The chemical problem at this site was to cover an exposed hydrophobic strand and its neighbouring loops while accommodating the charged side chains around them. The target was a PF0610-like rubredoxin-like zinc beta-ribbon domain-containing protein from a Candidatus Lokiarchaeota archaeon, and the binder was a nanobody. Every structure and change in binding described here was computed, and none was measured.

Target sequence: MNEFNKWKTRRERLLEILEIDGKIDDLKIIMREMEYPSKKSLILDIAHIAKSLVYKGKKIFVVPSSCGLCEYIFKQKGFKLKIPSKCPKCKGERILWPSIKIGE

Starting nanobody: QVQLVETGGGLVQAGGSLRLSCAASGNTFNILKTFWFRQAPGKQRELVAAIASSGSTDYADSVKGRFTISRDNTKGSVYLQMNSLKPEDTAVYYCEALQLISSTGAETYWGRGTQVTVSS

The predicted pose of the binder on its target:
Amino acid sequence: MNEFNKWKTRRERLLEILEIDGKIDDLKIIMREMEYPSKKSLILDIAHIAKSLVYKGKKIFVVPSSCGLCEYIFKQKGFKLKIPSKCPKCKGERILWPSIKIGE
Amino acid sequence: QVQLVETGGGLVQAGGSLRLSCAASGNTFNILKTFWFRQAPGKQRELVAAIASSGSTDYADSVKGRFTISRDNTKGSVYLQMNSLKPEDTAVYYCEALQLISSTGAETYWGRGTQVTVSS
């Protein structure tokens, strides 16, 4: 147990990661290590912290998900990340997950 | 616009090595991810490796342990080290750059490709 984090929600910890590191690159690791119950809950938390940082004047960029087999790149609108399970072009099920970063 | 140029292709015997380079020029602001793809005659273009500007990498299962993607942060060049080459690796290799043009908008740019031929 991390003694410094016992009073913080997952969302608050995720916000700290984004602010300190300037990015959240490996959402699969985040989901496992922070014990998110679903992709949906992780996506909603990320959207919330991204919008709050934009309100505070930060520039937030989303690197969209892409197919892990072919050249298809998923279109991203807003900060609710797309983490699909299948590529619409090649029907493959290997997906490179999106990431988010603070820009300059 | 971003221009990509691949170099380092050629003919090599099975078991040999090649290092491909992807040089980017032009407006290279906000290139956040670079990919290597390959396409053999009669086959679909397939992902080989990807690297984010953060250094995070991903590889196709068929090349894991043999290929390494890397980035020179100073030059912005991206490399593909290909070891233990097999005839099945014969293809035209392309780099692709993902450039963010807004918070959620992106454009992609492709090089012309470089031929890699692995003889048995």

Residues are numbered sequentially along each chain, with no antibody numbering scheme. In the starting model, the binder's CDR3 lay along the target's I60 to P64 and reached F79. Framework residues F37, L47 and W110 covered the target's G68 to E71 loop, while CDR2 met its D25 and R94. Each step made one or two swaps in the incumbent, the best design up to that point.

## Step 1: D58 and L98

The first swaps were D58→N/L98→F. D58, in CDR2, formed a salt bridge with the target's R94 and lay against its L96. L98, in CDR3, rested on the target's P64.

The predicted consequence for complex formation was a large loss, and the variant could not be placed on the target with confidence. Asparagine removes the charge and phenylalanine needs more room, so either could have been responsible.

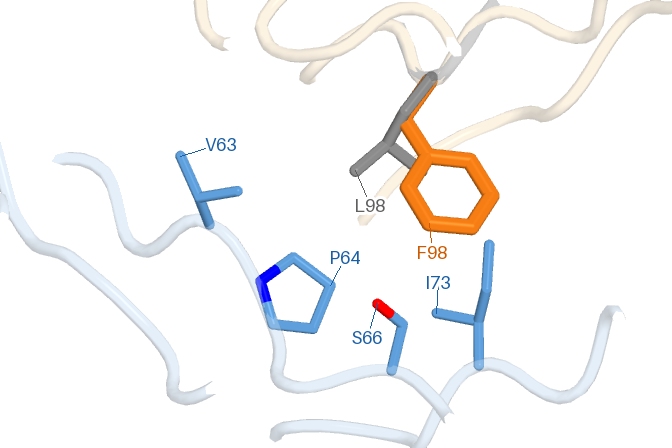
L98→F laid onto the earlier pose near the target's V63, P64, S66 and I73, with the old side chain gray, the new one orange and target residues blue. Dashes in these pictures mark polar contacts in a single prediction; the description keeps to bonds found in a majority of the models.

## Step 2: K33 and A50

In K33→R/A50→D, both positions had only slight contact. K33, in CDR1, grazed the target's V63, S66 and L96, and A50, in CDR2, grazed the same leucine.

Against the incumbent, the variant lost heavily on predicted affinity and had no reliable pose. An aspartate beside a leucine may have cost hydration without finding a partner, though the bulkier arginine could also be at fault.

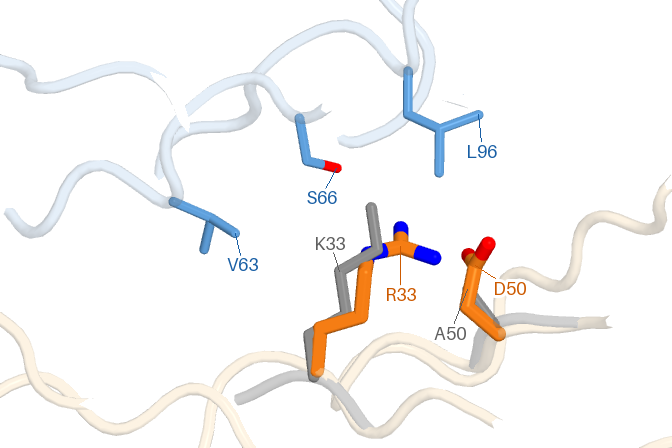
K33→R/A50→D laid onto the earlier pose near the target's V63, S66 and L96.

## Step 3: L32 and D58

L32→D/D58→Q changed a CDR1 leucine that packed against the target's V63 and K101, together with the aspartate that paired with its R94.

I'd call this a loser by a wide margin for predicted binding. No convincing complex emerged. A short carboxylate is a poor cover for valine, and glutamine cannot form a salt bridge, so there were two plausible causes.

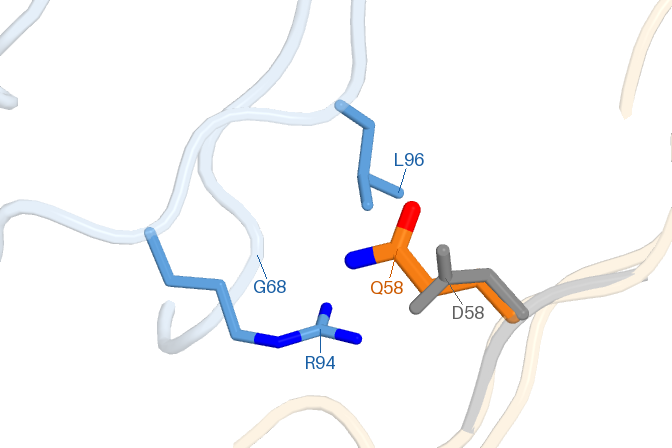
D58→Q laid onto the earlier pose near the target's G68, R94 and L96.

## Step 4: D58 and L100

D58→N/L100→K again neutralized the partner of the target's R94. It also replaced a CDR3 leucine lying on the target's F61 and V62.

Relative to the incumbent, these swaps made a much poorer predicted binder, with no trustworthy placement. Lysine would bring a charge onto a hydrophobic strand, but its effect could not be separated from that of N58.

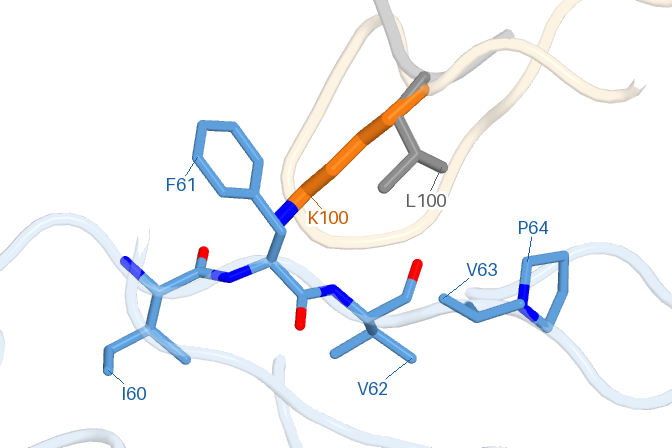
L100→K laid onto the earlier pose beside the target's I60 to P64.

## Step 5: F35

F35→G removed an aromatic ring from CDR1 that only brushed the target's S66.

Judged against the incumbent, the variant's modelled hold was far looser, and its pose was uncertain. So slight a contact does not explain the result. The ring may have supported neighbouring binder side chains, or glycine may have left the backbone too flexible.

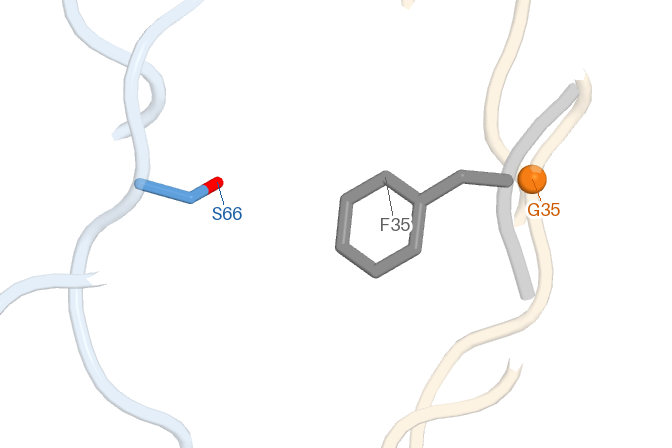
F35→G laid onto the earlier pose near the target's S66.

## Step 6: S54 and D58

S54→E/D58→E altered two CDR2 residues. S54 touched the target's K23 and hydrogen-bonded to its D25, while D58 paired with its R94.

The outcome was a large loss of predicted binding, without a dependable pose. E54 may have repelled the target's D25, and E58, although still negative, may have been too long. Keeping the charge at 58 was not enough to make this pair work.

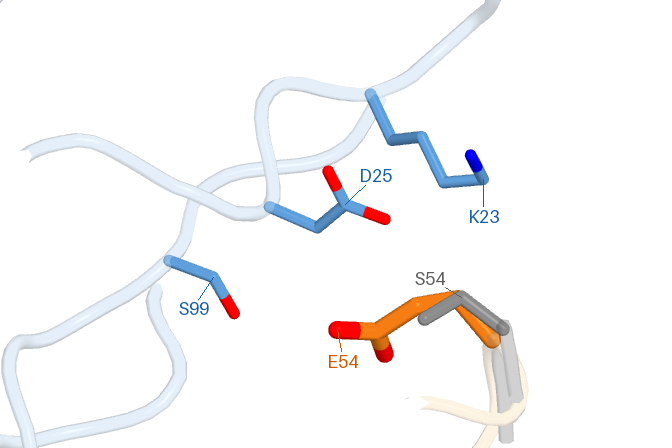
S54→E near the target's K23, D25 and S99.

## Step 7: E96

E96→Q removed a negative charge from the base of the binder's CDR3, where the glutamate just reached the target's I73.

The computed consequence for complex formation was a gain, and this variant became the incumbent. Q96 touched I73 just as lightly, and the binder's L100 lost its packing on the target's V62, so the contacts do not explain the gain. A neutral amide may simply be cheaper than a carboxylate to shelter from water near a hydrophobic side chain.

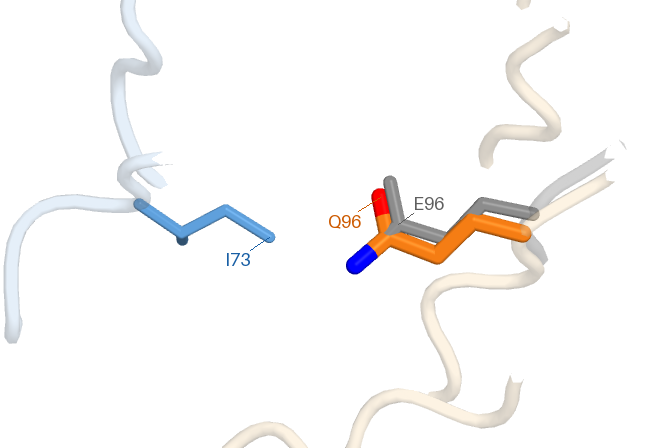
E96→Q beside the target's I73.

## Step 8: L32 and S53

L32→R/S53→Q was made with Q96 in place. L32 lay against the target's V63 and K101, and S53, in CDR2, had marginal contact with that lysine.

Against the incumbent, the variant won on predicted affinity, and both swaps were carried forward. R32 still packed on V63, despite bringing a like charge close to K101, and Q53 made no lasting contact. The binder's S103 gained packing on the target's F61, as did A106 on its P64. Meanwhile S54 lost its hold on the target's K23 and D25, and S103 lost a hydrogen bond to the backbone of its I60.

Arginine's hydrocarbon stem can stand in for leucine, and the binder may have settled into a better fit along CDR3. Neither swap can take the credit alone.

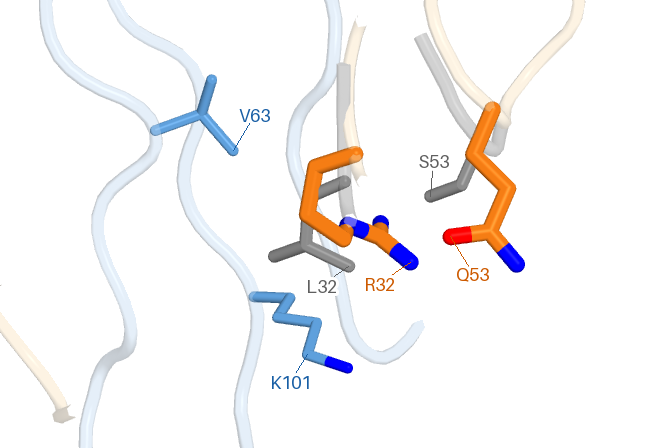
L32→R/S53→Q near the target's V63 and K101.

## Step 9: S54 and L100

S54→G/L100→T shortened two side chains. In the incumbent, S54 only skimmed the target's K23 and D25, and L100 sat on its V63.

I'd call the pair a heavy loser for predicted binding. G54 remained peripheral, and T100 merely grazed the target's F61 and V62. Other CDR3 contacts went too: L98 with the target's I73, T104 with its Q76, and the backbone hydrogen bond from S103 to its V62. This suggests that leucine helped seat the whole loop, although the glycine may have contributed to the loss.

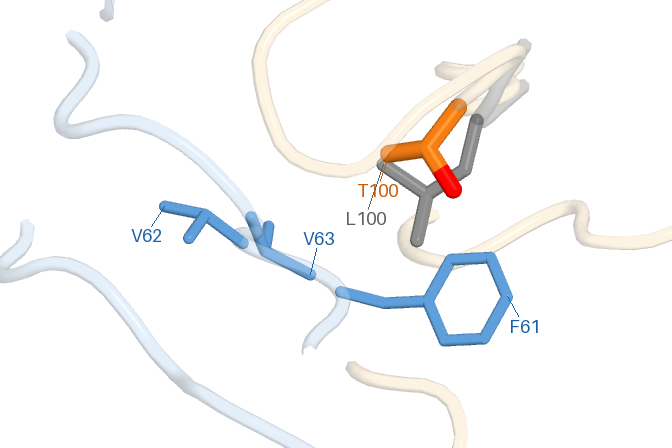
L100→T beside the target's F61, V62 and V63.

## Step 10: T104

T104→K replaced a CDR3 threonine nestled against the target's Q76, G78 and F79.

Relative to the incumbent, the swap made a poorer predicted binder. K104 kept only a glancing contact with Q76. A long, charged side chain probably could not occupy the shallow surface that the compact threonine had fitted.

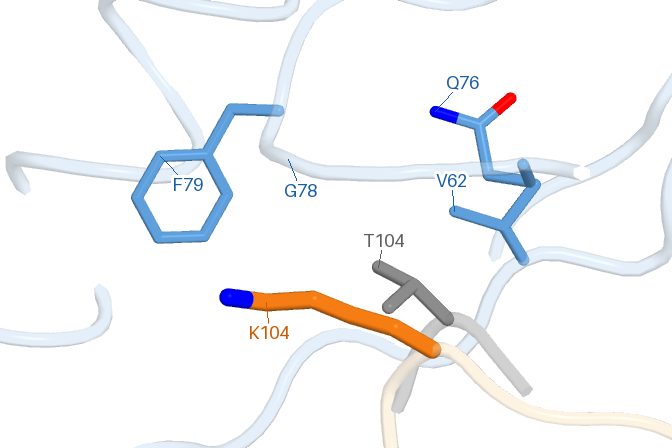
T104→K near the target's V62, Q76, G78 and F79.

## Step 11: Y59

Y59→L exchanged a CDR2 tyrosine that by then had little contact with the target's R94.

Judged against the incumbent, the modelled hold was neither firmer nor looser, and tyrosine stayed. L59 hydrogen-bonded to R94 through its backbone. Such a bond needs no particular side chain, which may explain why the ring was dispensable.

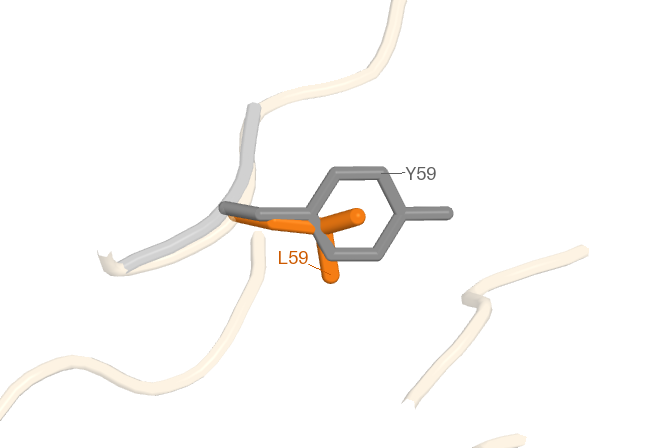
Y59→L, with no target residue close enough to be drawn.

## Step 12: S103 and T104

S103→Y/T104→I enlarged two adjacent CDR3 residues. S103 packed on the target's F61 and F79 and made a backbone-to-backbone hydrogen bond with its V62. T104 met the target's Q76, G78 and F79.

The outcome was a large drop in predicted binding. Y103 kept the serine's contacts and added the target's I60, while I104 traded Q76 for K77. The contacts give no clear cause, though the added bulk may have strained the loop.

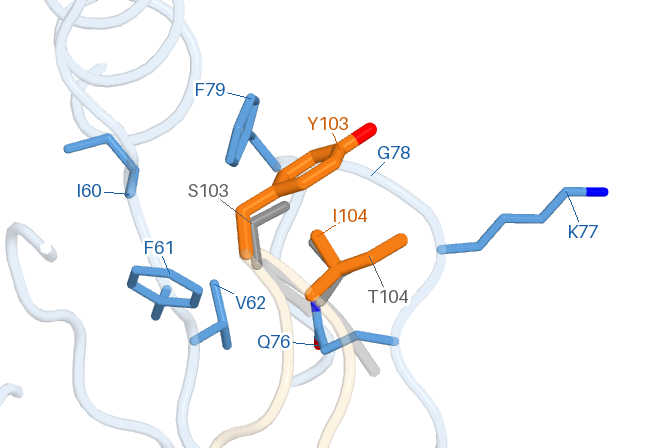
S103→Y/T104→I among the target's I60 to V62 and Q76 to F79.

## Step 13: S102 and S103

S102→D/S103→N changed a CDR3 serine that lightly touched the target's F61, along with the neighbour that held its F61, V62 and F79.

For complex formation, the predicted consequence was a large loss. D102 had no steady partner, and N103 only brushed the target's I60 to V62, without the backbone hydrogen bond. Larger, strongly polar groups probably suited this hydrophobic patch poorly, but the swaps were not separated.

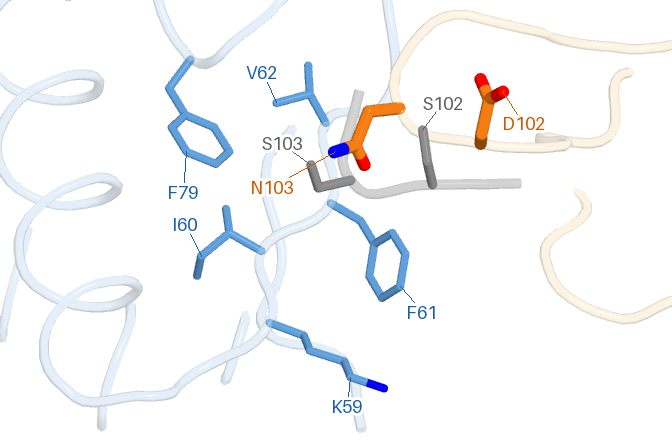
S102→D/S103→N near the target's K59 to V62 and F79.

## Step 14: Y59

Y59→W put a larger ring in place of the tyrosine at the fringe of the target's R94.

Against the incumbent, the variant tied on predicted affinity and was not kept. W59, like L59, bonded to R94 through its backbone, again suggesting that the side chain mattered little. The binder's F35 gained packing on the target's S66, while D58 lost its salt bridge. That bridge may therefore be less essential than the earlier paired swaps implied.

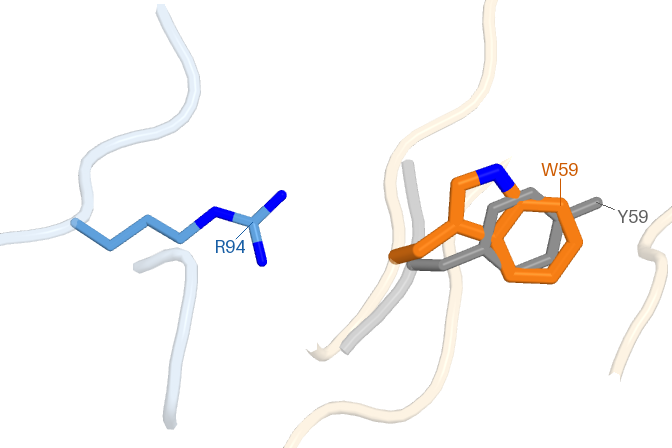
Y59→W near the target's R94.

## Step 15: L100 and S103

L100→K/S103→R introduced two positive charges into CDR3. L100 had covered the target's V63, and S103 had lain against its F61, V62 and F79.

I'd call this a severe loser for predicted binding, and the model found no credible arrangement. Two long, charged side chains were probably hard to accommodate on a hydrophobic strand, especially with the target's K59 nearby.

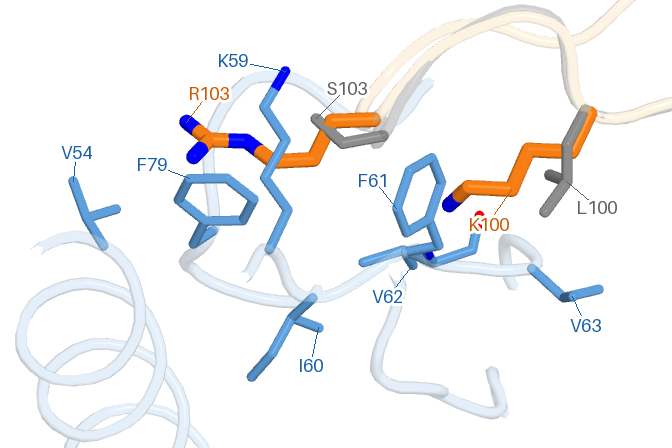
L100→K/S103→R laid onto the earlier pose along the target's K59 to V63 and F79.

## Step 16: T104

T104→N offered a neutral amide in place of the threonine against the target's Q76, G78 and F79.

Relative to the incumbent, this made a weaker predicted binder. N104 packed on Q76 and K77 but left G78 and F79. Lysine had lost those same contacts, so the likely issue was threonine's branched shape and methyl group, more than charge alone.

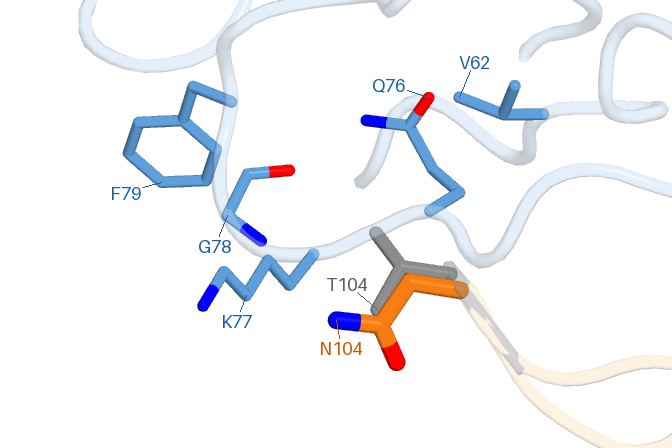
T104→N near the target's V62 and Q76 to F79.

## Step 17: S103

S103→Y alone replaced the serine that packed on the target's F61 and F79 and paired with the backbone of its V62.

Judged against the incumbent, the predicted hold was far looser. Y103 retained all those contacts, and the binder's S54 even regained its hydrogen bond to the target's D25, so the contacts do not account for the loss. Tyrosine could thus do heavy damage without the I104 of step 12. Every replacement tried at 103 was larger than serine, which suggests limited room or a sensitive loop shape.

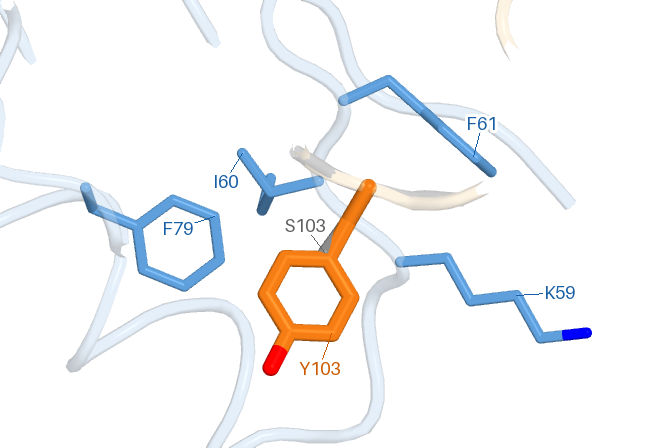
S103→Y near the target's K59, I60, F61 and F79.

## The final design

The best design was the incumbent from step 8, carrying L32→R/S53→Q/E96→Q. It was predicted to bind better than the starting nanobody, with a confidently modelled interface.

Final sequence: QVQLVETGGGLVQAGGSLRLSCAASGNTFNIRKTFWFRQAPGKQRELVAAIAQSGSTDYADSVKGRFTISRDNTKGSVYLQMNSLKPEDTAVYYCQALQLISSTGAETYWGRGTQVTVSS

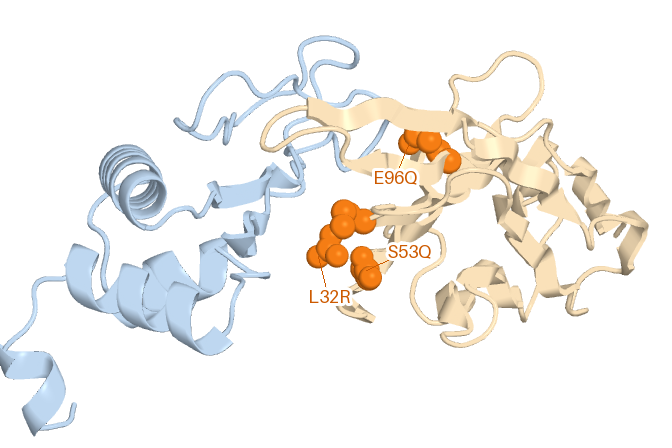
The final complex, with the target pale blue, the binder pale orange and the side chains of L32→R/S53→Q/E96→Q as orange spheres.

## What this target wants

The predictions favored a CDR3 fitted closely to the target's hydrophobic strand. That meant leucines at 98 and 100 over the target's P64, I73 and V63, a small serine at 103 pairing with the backbone of its V62, and threonine at 104 against its G78 and F79. Single swaps supported the choices at 103 and 104, whereas the leucines were changed only in pairs. Framework F37, L47 and W110 covered the target's G68 to E71 loop but were never varied.

Around that core, the models preferred neutral glutamine to glutamate at binder position 96, and R32 with Q53 as a pair, with the arginine's stem on the target's V63. D58 remained the cautious choice opposite the target's R94, although it was never swapped alone. Position 59 accepted leucine or tryptophan without benefit.

The predictions argued against bulk at 103, lysine or asparagine at 104 and glycine at 35. Less certainly, they also disfavored new charges along the hydrophobic strand and acids at 32, 50 or 54. Keeping or adding contacts did not by itself make a better predicted binder.